A binder at this site has to meet two kinds of chemistry at once. The target, the C-terminal domain-containing protein of the sporulation initiation factor Spo0A type from Flavonifractor, presents small nonpolar side chains and aromatic rings beside charged groups and polar loops. Covering the first kind releases water, while covering the second takes away hydrogen bonds that need replacing. All structures and binding outcomes described here come from computation, not measurement.

Target sequence: MEIAARLRQLGFPSNYVGFPYLACAISLVQTEPEYLYQVFKCLYPAVATAFQTSAACVERDIRTLLCAYWRSGGQPLLQAISPRPLTARPTVSELIALLSGYFQDVGDL

Starting binder, a three-helix miniprotein of 66 residues: MMEELIRLFAGESDEDIENMAEAFARKGKKEAKTDKSGSRPFYPFAEEFFAELREYKAELRARARQ

Structure prediction before any mutation:
């Protein structure tokens, strides 16, 4: 329920198709963490099913959102919540893992 | 599944909901252009989803006023 608001607080723009895809992916990982080990076989297809699109589109559209986020100067906010140094823009799967872990921790508090 | 997605975004402002809806419309328009079939709307799910999300938010507002 609060995932989309937290993404916006971190600076992710809501005017990308990847925004709702990313929120959905994080929601799925929070209920089934094993999705992170099978992103192409399970996670992206599950998001794609929910939005009646393809897994390739899901990954691509989230990557487009991430690229826009990184270019707009989002790295400091993302680094602040990362358990590890961010030396480069993360992959889509790394982003989902990072955000899912952070949102789980703050949800528990 | 539709209900679960609606709840995921129900807390979003009207502006953010419209931003998301516009993003899907732009993507669908772009794909129709490249598809060349030109016969049907792309992302019919998105039209239904955002219509239901708007209705759900309107219902929540009506209850909050009572």
């Amino acid at each position: 329920m609060e995932i989309a608001a937290r993404l916006r607080q971190l600076g992710f723009p809501s005017n990308y198709v990847g925004f709702p895809y990313l929120a959905c992916a994080i929601s799925l990982v929070q209920t089934e963490p094993e999705y992170l080990y099978q992103v192409f076989k399970c996670l992206y297809p599950a998001v794609a099913t929910a939005f009646q699109t393809s897994a390739a589109c899901v990954e691509r559209d989230i990557r487009t959102l991430l690229c826009a986020y990184w270019r707009s100067g989002g790295q400091p906010l993302l680094q602040a919540i990362s358990p590890r140094p961010l030396t480069a823009r993360p992959t889509v799967s790394e982003l989902i893992a990072l955000l899912s872990g952070y949102f789980q921790d703050v949800g528990d508090l | 599944m539709m209900e679960e997605l609606i709840r995921l975004f129900a807390g979003e402002s009207d502006e953010d909901i419209e931003n998301m809806a516009e993003a899907f419309a732009r993507k669908g328009k772009k794909e129709a252009k490249t598809d060349k079939s030109g016969s049907r709307p792309f992302y019919p799910f998105a039209e239904e989803f955002f219509a239901e999300l708007r209705e759900y938010k309107a219902e929540l507002r009506a209850r909050a006023r009572q």

Each round makes mutations in the template, the best binder so far, and is judged against it. Mutations are always in the binder.

## Round 1: Positions 8 and 24

Leu8Glu + Phe24Ala alters two nonpolar contacts. Leu8, in the first helix, rests on target Cys24 and Ser27, and Phe24, in the second, lies against target Val17, Pro20, Tyr21 and Phe51. Predicted affinity is far lower, and the template stays. No reliable bound arrangement emerges. Introducing a charge and removing a large ring could each disrupt the packing, but their effects cannot be separated.

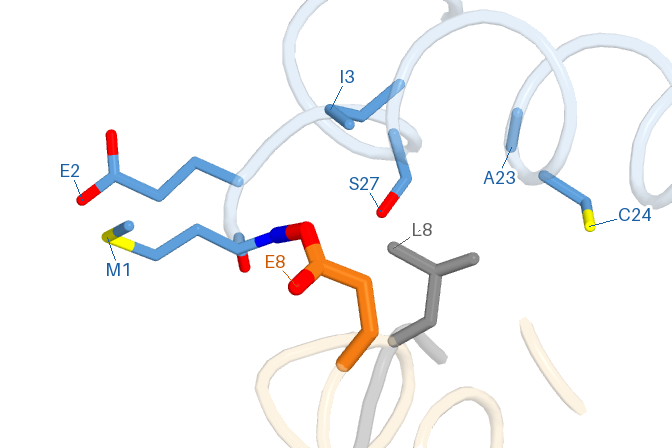
Leu8Glu near target Ala23, Cys24 and Ser27, with the old side chain gray, the new one orange and target residues blue. Dashes in these pictures mark polar contacts in a single prediction; only those that persist from model to model count as bonds in the text.

## Round 2: Positions 12, 17 and 55

In Glu12Leu + Ile17Val + Glu55Ala, only the loop residue Glu12 starts with steady contacts: it touches target Ala4, hydrogen-bonds to the Ala5 backbone and forms a salt bridge with Arg8. The set is expected to help and becomes the template. Leu12 packs against target Ala4 and Phe19, while binder Met20 gains a backbone hydrogen bond to target Ser14. Covering nonpolar surface may be worth more than an exposed ion pair, though the other two mutations could contribute.

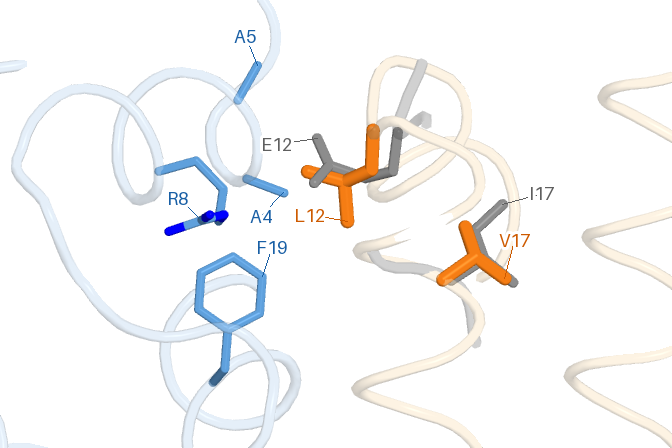
Glu12Leu and Ile17Val, with target Ala4, Ala5, Arg8 and Phe19.

## Round 3: Positions 27 and 45

Lys27Val + Phe45Leu replaces a lysine that touches target Val17 and pairs with Asp61, close to the like charge of Arg60, and a third-helix ring lying on target Phe51 and Gln52. Predicted affinity falls, so neither is kept. Val27 retains only Val17, and Leu45 only Gln52. The lost salt bridge and the lost aromatic contact are both plausible causes.

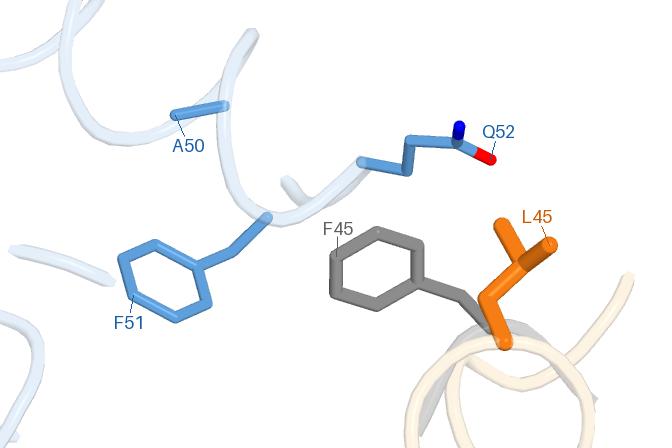
Phe45Leu beside target Ala50, Phe51 and Gln52.

## Round 4: Positions 2 and 43

Met2Ile + Tyr43Val changes residues in the first and third helices that have no steady hold on the target. Predicted affinity is higher, and both mutations enter the template. Neither new residue makes a steady contact, but binder Phe49 now reaches target Phe51, while binder Leu5 leaves target Cys24. Any benefit is probably indirect, perhaps through how the helices settle.

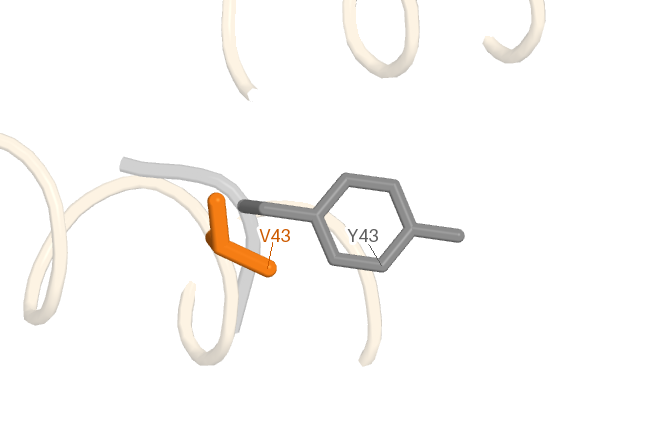
Tyr43Val, with no target residue near enough to be drawn.

## Round 5: Positions 12, 52 and 61

Leu12Glu + Glu52Gln + Arg61Lys returns glutamate to the position covering target Ala4 and Phe19, and changes two third-helix residues without steady contacts. This is expected to hurt, and the template is unchanged. Glu12 recovers its salt bridge with target Arg8 but leaves Phe19, and the backbone bond from binder Met20 to target Ser14 disappears. The reversal of round 2 supports leucine here, although neither round tests it alone.

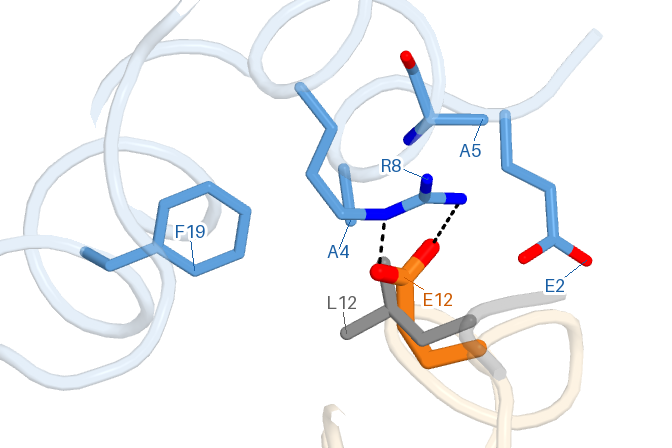
Leu12Glu among target Glu2, Ala4, Ala5, Arg8 and Phe19.

## Round 6: Positions 16, 26 and 45

Asp16His + Arg26Gln + Phe45Gln involves three interface residues. In the second helix, Asp16 pairs with target Arg8 and hydrogen-bonds to Ser14, and Arg26 bonds to the backbone of target Asn15. Phe45 covers target Phe51 and Gln52. The variant is set aside with much lower predicted affinity. His16 hydrogen-bonds to both partners but forms no salt bridge, Gln26 loses contact, and Gln45 bonds to Gln52 but leaves Phe51. The new hydrogen bonds apparently cannot repay these losses.

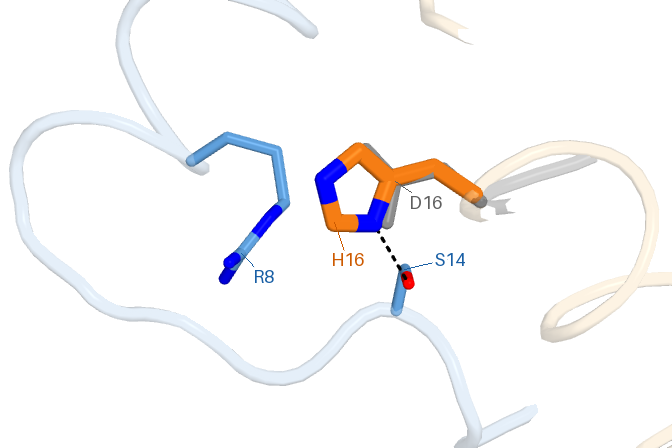
Asp16His next to target Arg8 and Ser14.

## Round 7: Positions 7 and 9

Arg7Lys + Phe9Met falls in the first helix, where Arg7 grazes target Glu2 and Phe9 spans target Ala4, Pro20, Ala23 and Phe51. Predicted affinity is lower, and the pair is dropped. Lys7 behaves much like the arginine, whereas Met9 keeps only Pro20. A flexible chain probably cannot fill the space that a broad ring occupies.

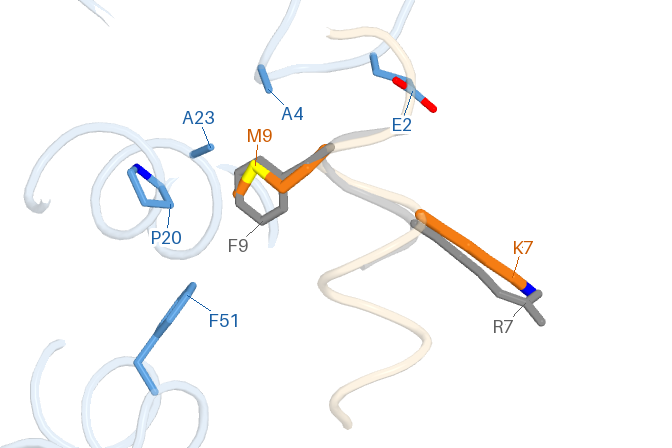
Phe9Met and Arg7Lys, with target Glu2, Ala4, Pro20, Ala23 and Phe51.

## Round 8: Positions 31 and 62

Glu31Leu + Ala62Arg replaces a second-helix glutamate that just brushes target Cys57 and Arg60, and a third-helix alanine with no steady contact. The pair is expected to help and is carried forward. Neither new side chain engages the target steadily, so the contacts do not explain the gain.

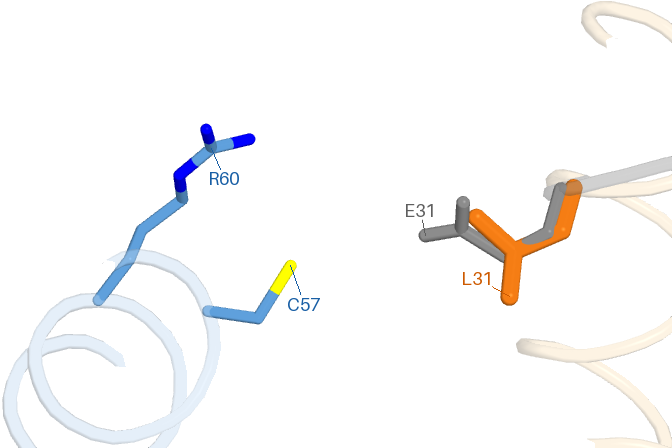
Glu31Leu near target Cys57 and Arg60.

## Round 9: Positions 5, 20 and 45

Leu5Arg + Met20Lys + Phe45Glu puts a charge in each helix. Leu5 sits on target Ala50 and Phe51, Met20 on target Ser14, Phe19 and Pro20, and Phe45 on target Phe51 and Gln52. Predicted affinity drops sharply, and the template stands. The variant cannot be placed on the target with confidence, probably because stripping water from three charges is too costly against largely nonpolar surface.

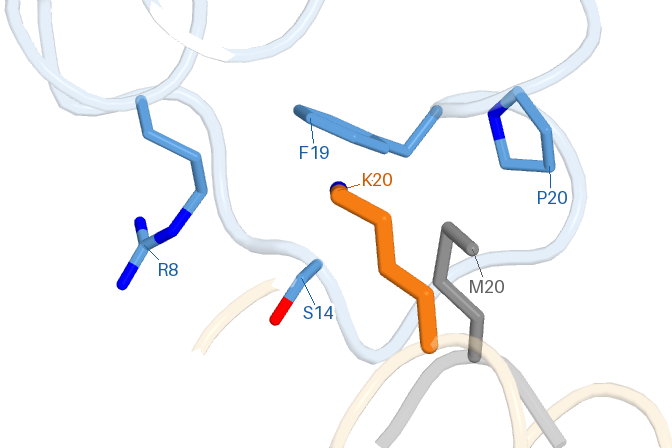
Met20Lys, laid onto the template's pose, with target Arg8, Ser14, Phe19 and Pro20.

## Round 10: Positions 24 and 42

Phe24Ile + Phe42Gln removes two rings. Phe24 packs against target Val17, Pro20, Tyr21 and Phe51, while Phe42, in the third helix, only skims target Tyr21, Phe51, Gln52 and Thr53. The change is expected to hurt greatly and is discarded. Ile24 makes only glancing contact with Val17 and Pro20, and Gln42 has no steady partner. Isoleucine seems too short to reach the target's rings, so being hydrophobic may not be enough.

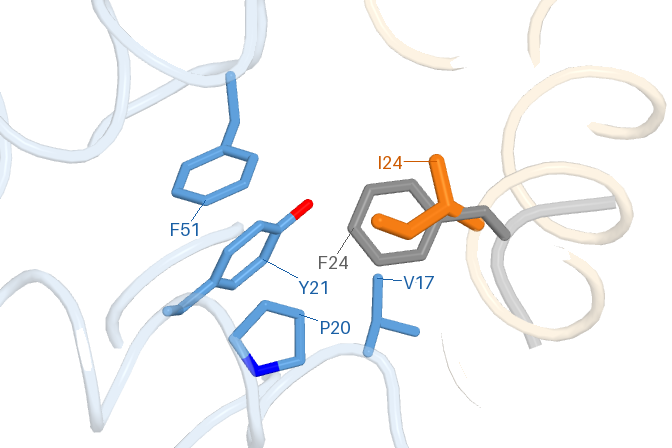
Phe24Ile facing target Val17, Pro20, Tyr21 and Phe51.

## Round 11: Positions 24, 26 and 49

Phe24Leu + Arg26His + Phe49Trp changes the same Phe24 ring, the arginine bonded to target Asn15, and the third-helix ring touching target Phe51. Predicted affinity is much lower, and none is retained. Leu24 holds Val17 and Pro20 but misses Tyr21 and Phe51, while His26 and Trp49 have no steady contacts. Any of these losses could matter.

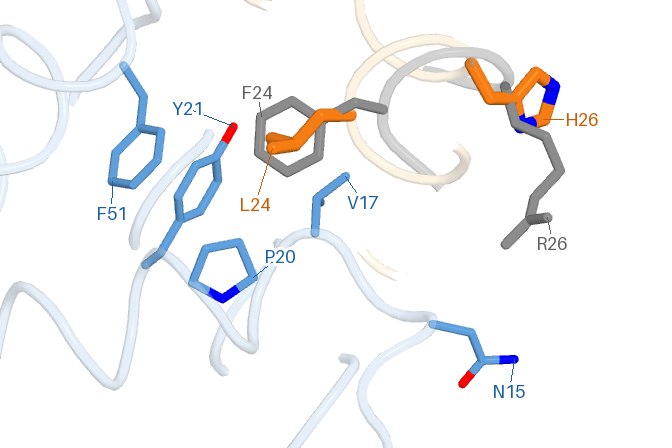
Phe24Leu and Arg26His, with target Asn15, Val17, Pro20, Tyr21 and Phe51.

## Round 12: Positions 5 and 9

Leu5Glu + Phe9Ala acts on neighboring turns of the first helix, with Leu5 on target Ala50 and Phe51, and Phe9 across target Ala4, Pro20, Ala23 and Phe51. The pair is expected to hurt and is left behind. Glu5 keeps both contacts, but Ala9 scarcely reaches even Ala4. The missing ring is the likelier cause, though a carboxylate against nonpolar surface may add a cost.

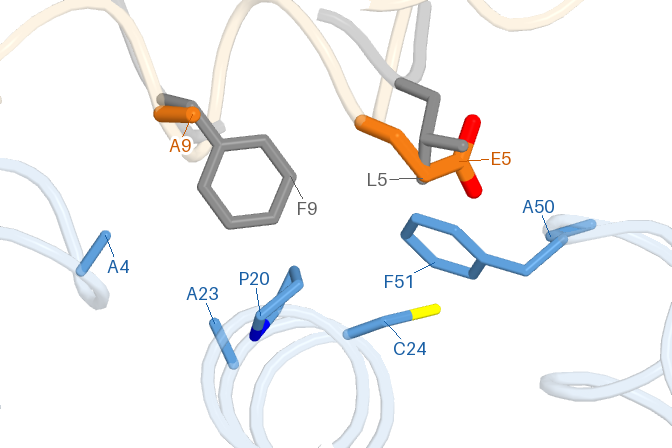
Leu5Glu and Phe9Ala, with target Ala4, Pro20, Ala23, Cys24, Ala50 and Phe51.

## Round 13: Positions 7 and 49

Arg7Tyr + Phe49Trp places large aromatics where Arg7 grazes target Glu2 and Phe49 meets target Phe51. Predicted affinity is far lower, leaving the template as it is. Tyr7 still only grazes Glu2, Trp49 is marginal on Phe51, and binder Phe9 loses that ring too. Together with round 11, this suggests that tryptophan is too bulky for the packing around target Phe51.

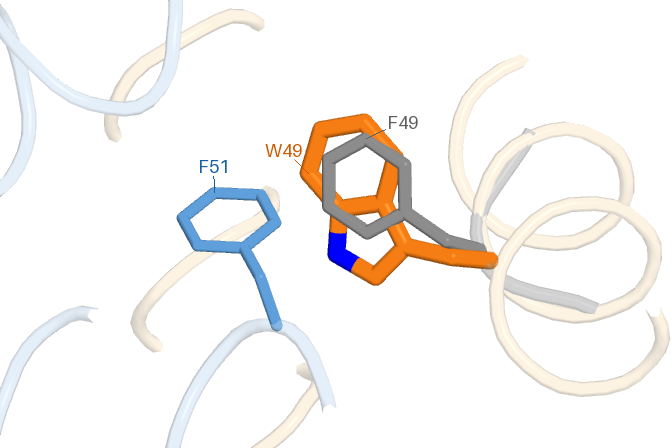
Phe49Trp beside target Phe51.

## Round 14: Positions 16, 24 and 26

Asp16Thr + Phe24Leu + Arg26Leu runs along the second helix, where Asp16 engages target Arg8 and Ser14, Phe24 covers the patch around target Pro20 and Tyr21, and Arg26 bonds to target Asn15. Lower predicted affinity keeps these out of the template. Thr16 merely touches Arg8, Leu24 holds only target Val17, and Leu26 has no steady contact. Binder Met20 also lets go of Ser14, suggesting that the helix sits less snugly.

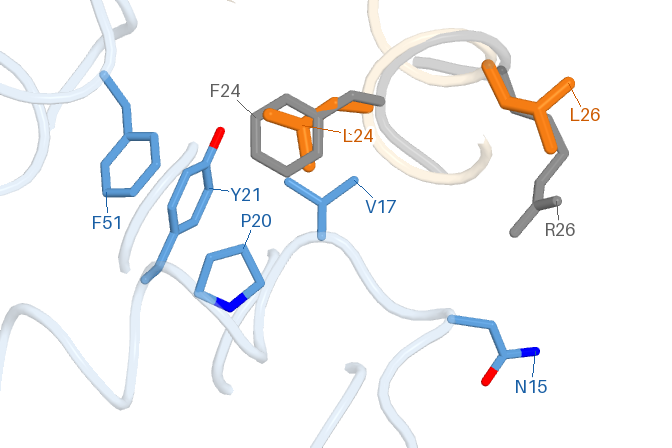
Phe24Leu and Arg26Leu, with target Asn15, Val17, Pro20, Tyr21 and Phe51.

## Round 15: Positions 9 and 42

Phe9Val + Phe42Tyr shrinks the ring spanning target Ala4, Pro20, Ala23 and Phe51, and adds a hydroxyl to the one skimming target Tyr21 and Thr53. This is expected to hurt, and the template is retained. Tyr42 gains a hydrogen bond to Tyr21 and packs on Thr53, but Val9 makes only faint contacts. As with methionine and alanine, lost coverage at position 9 probably dominates.

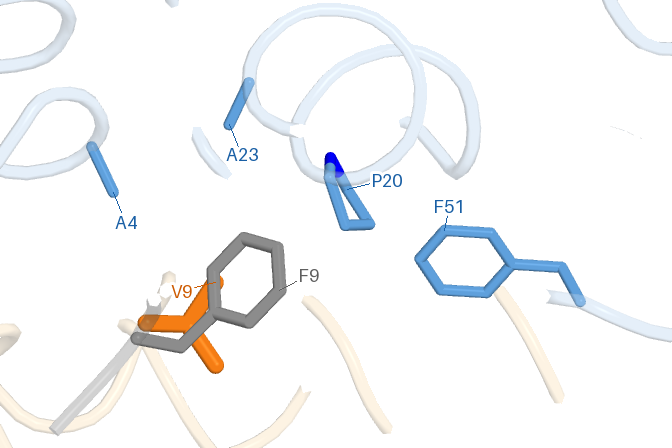
Phe9Val with target Ala4, Pro20, Ala23 and Phe51.

## Round 16: Positions 10 and 16

Ala10Gln + Asp16Glu lengthens a loop residue that brushes target Glu2 and the acid that engages target Arg8 and Ser14. Predicted affinity is essentially unchanged, so the template stays. Gln10 remains peripheral, and Glu16 keeps the salt bridge but not the hydrogen bond to Ser14. Since the histidine and threonine variants lack that bridge, charge may matter more here than length.

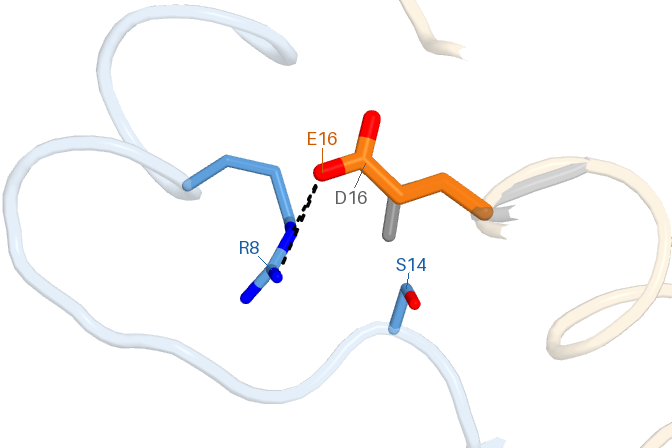
Asp16Glu next to target Arg8 and Ser14.

## What the target asks of a binder

The best design is the template from round 8, which carries Met2Ile + Glu12Leu + Ile17Val + Glu31Leu + Tyr43Val + Glu55Ala + Ala62Arg. Its interface is modelled with confidence, and its predicted affinity is far higher than that of the starting binder.

Final sequence: MIEELIRLFAGLSDEDVENMAEAFARKGKKLAKTDKSGSRPFVPFAEEFFAELRAYKAELRRRARQ

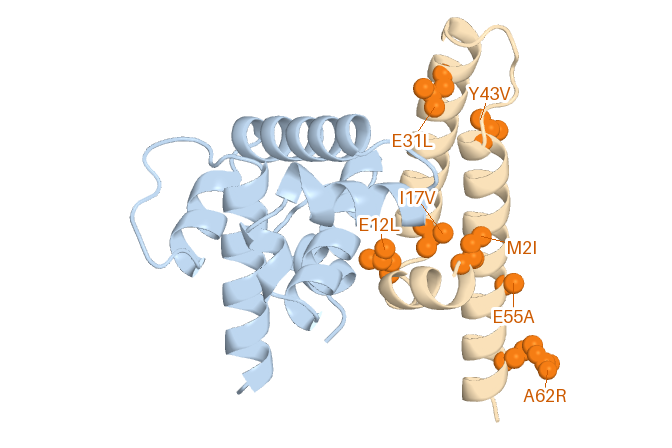
The final complex, with the target pale blue, the binder pale orange and side chains that differ from the start as orange spheres.

The predictions favor a nonpolar center built on phenylalanines. Binder Phe9 and Phe24 each bridge target Pro20 and Phe51, and Phe45 and Phe49 also meet Phe51. Around them, binder Leu5 covers target Ala50 and Phe51, Leu8 covers Cys24 and Ser27, and Leu12 and Met20 share Phe19.

At the rim, they favor an acid at binder position 16 for target Arg8. The best design also keeps binder Asn19 bonded to target Ser14, Arg26 to the Asn15 backbone, and Lys27 paired with Asp61. Positions without steady contacts deserve attention too, since two of the gains arise there.

The predictions argue against smaller side chains at binder positions 9, 24 and 45, tryptophan at 49, and charges on the nonpolar face. Because mutations always come in groups, these preferences are inferences, best supported where several variants agree.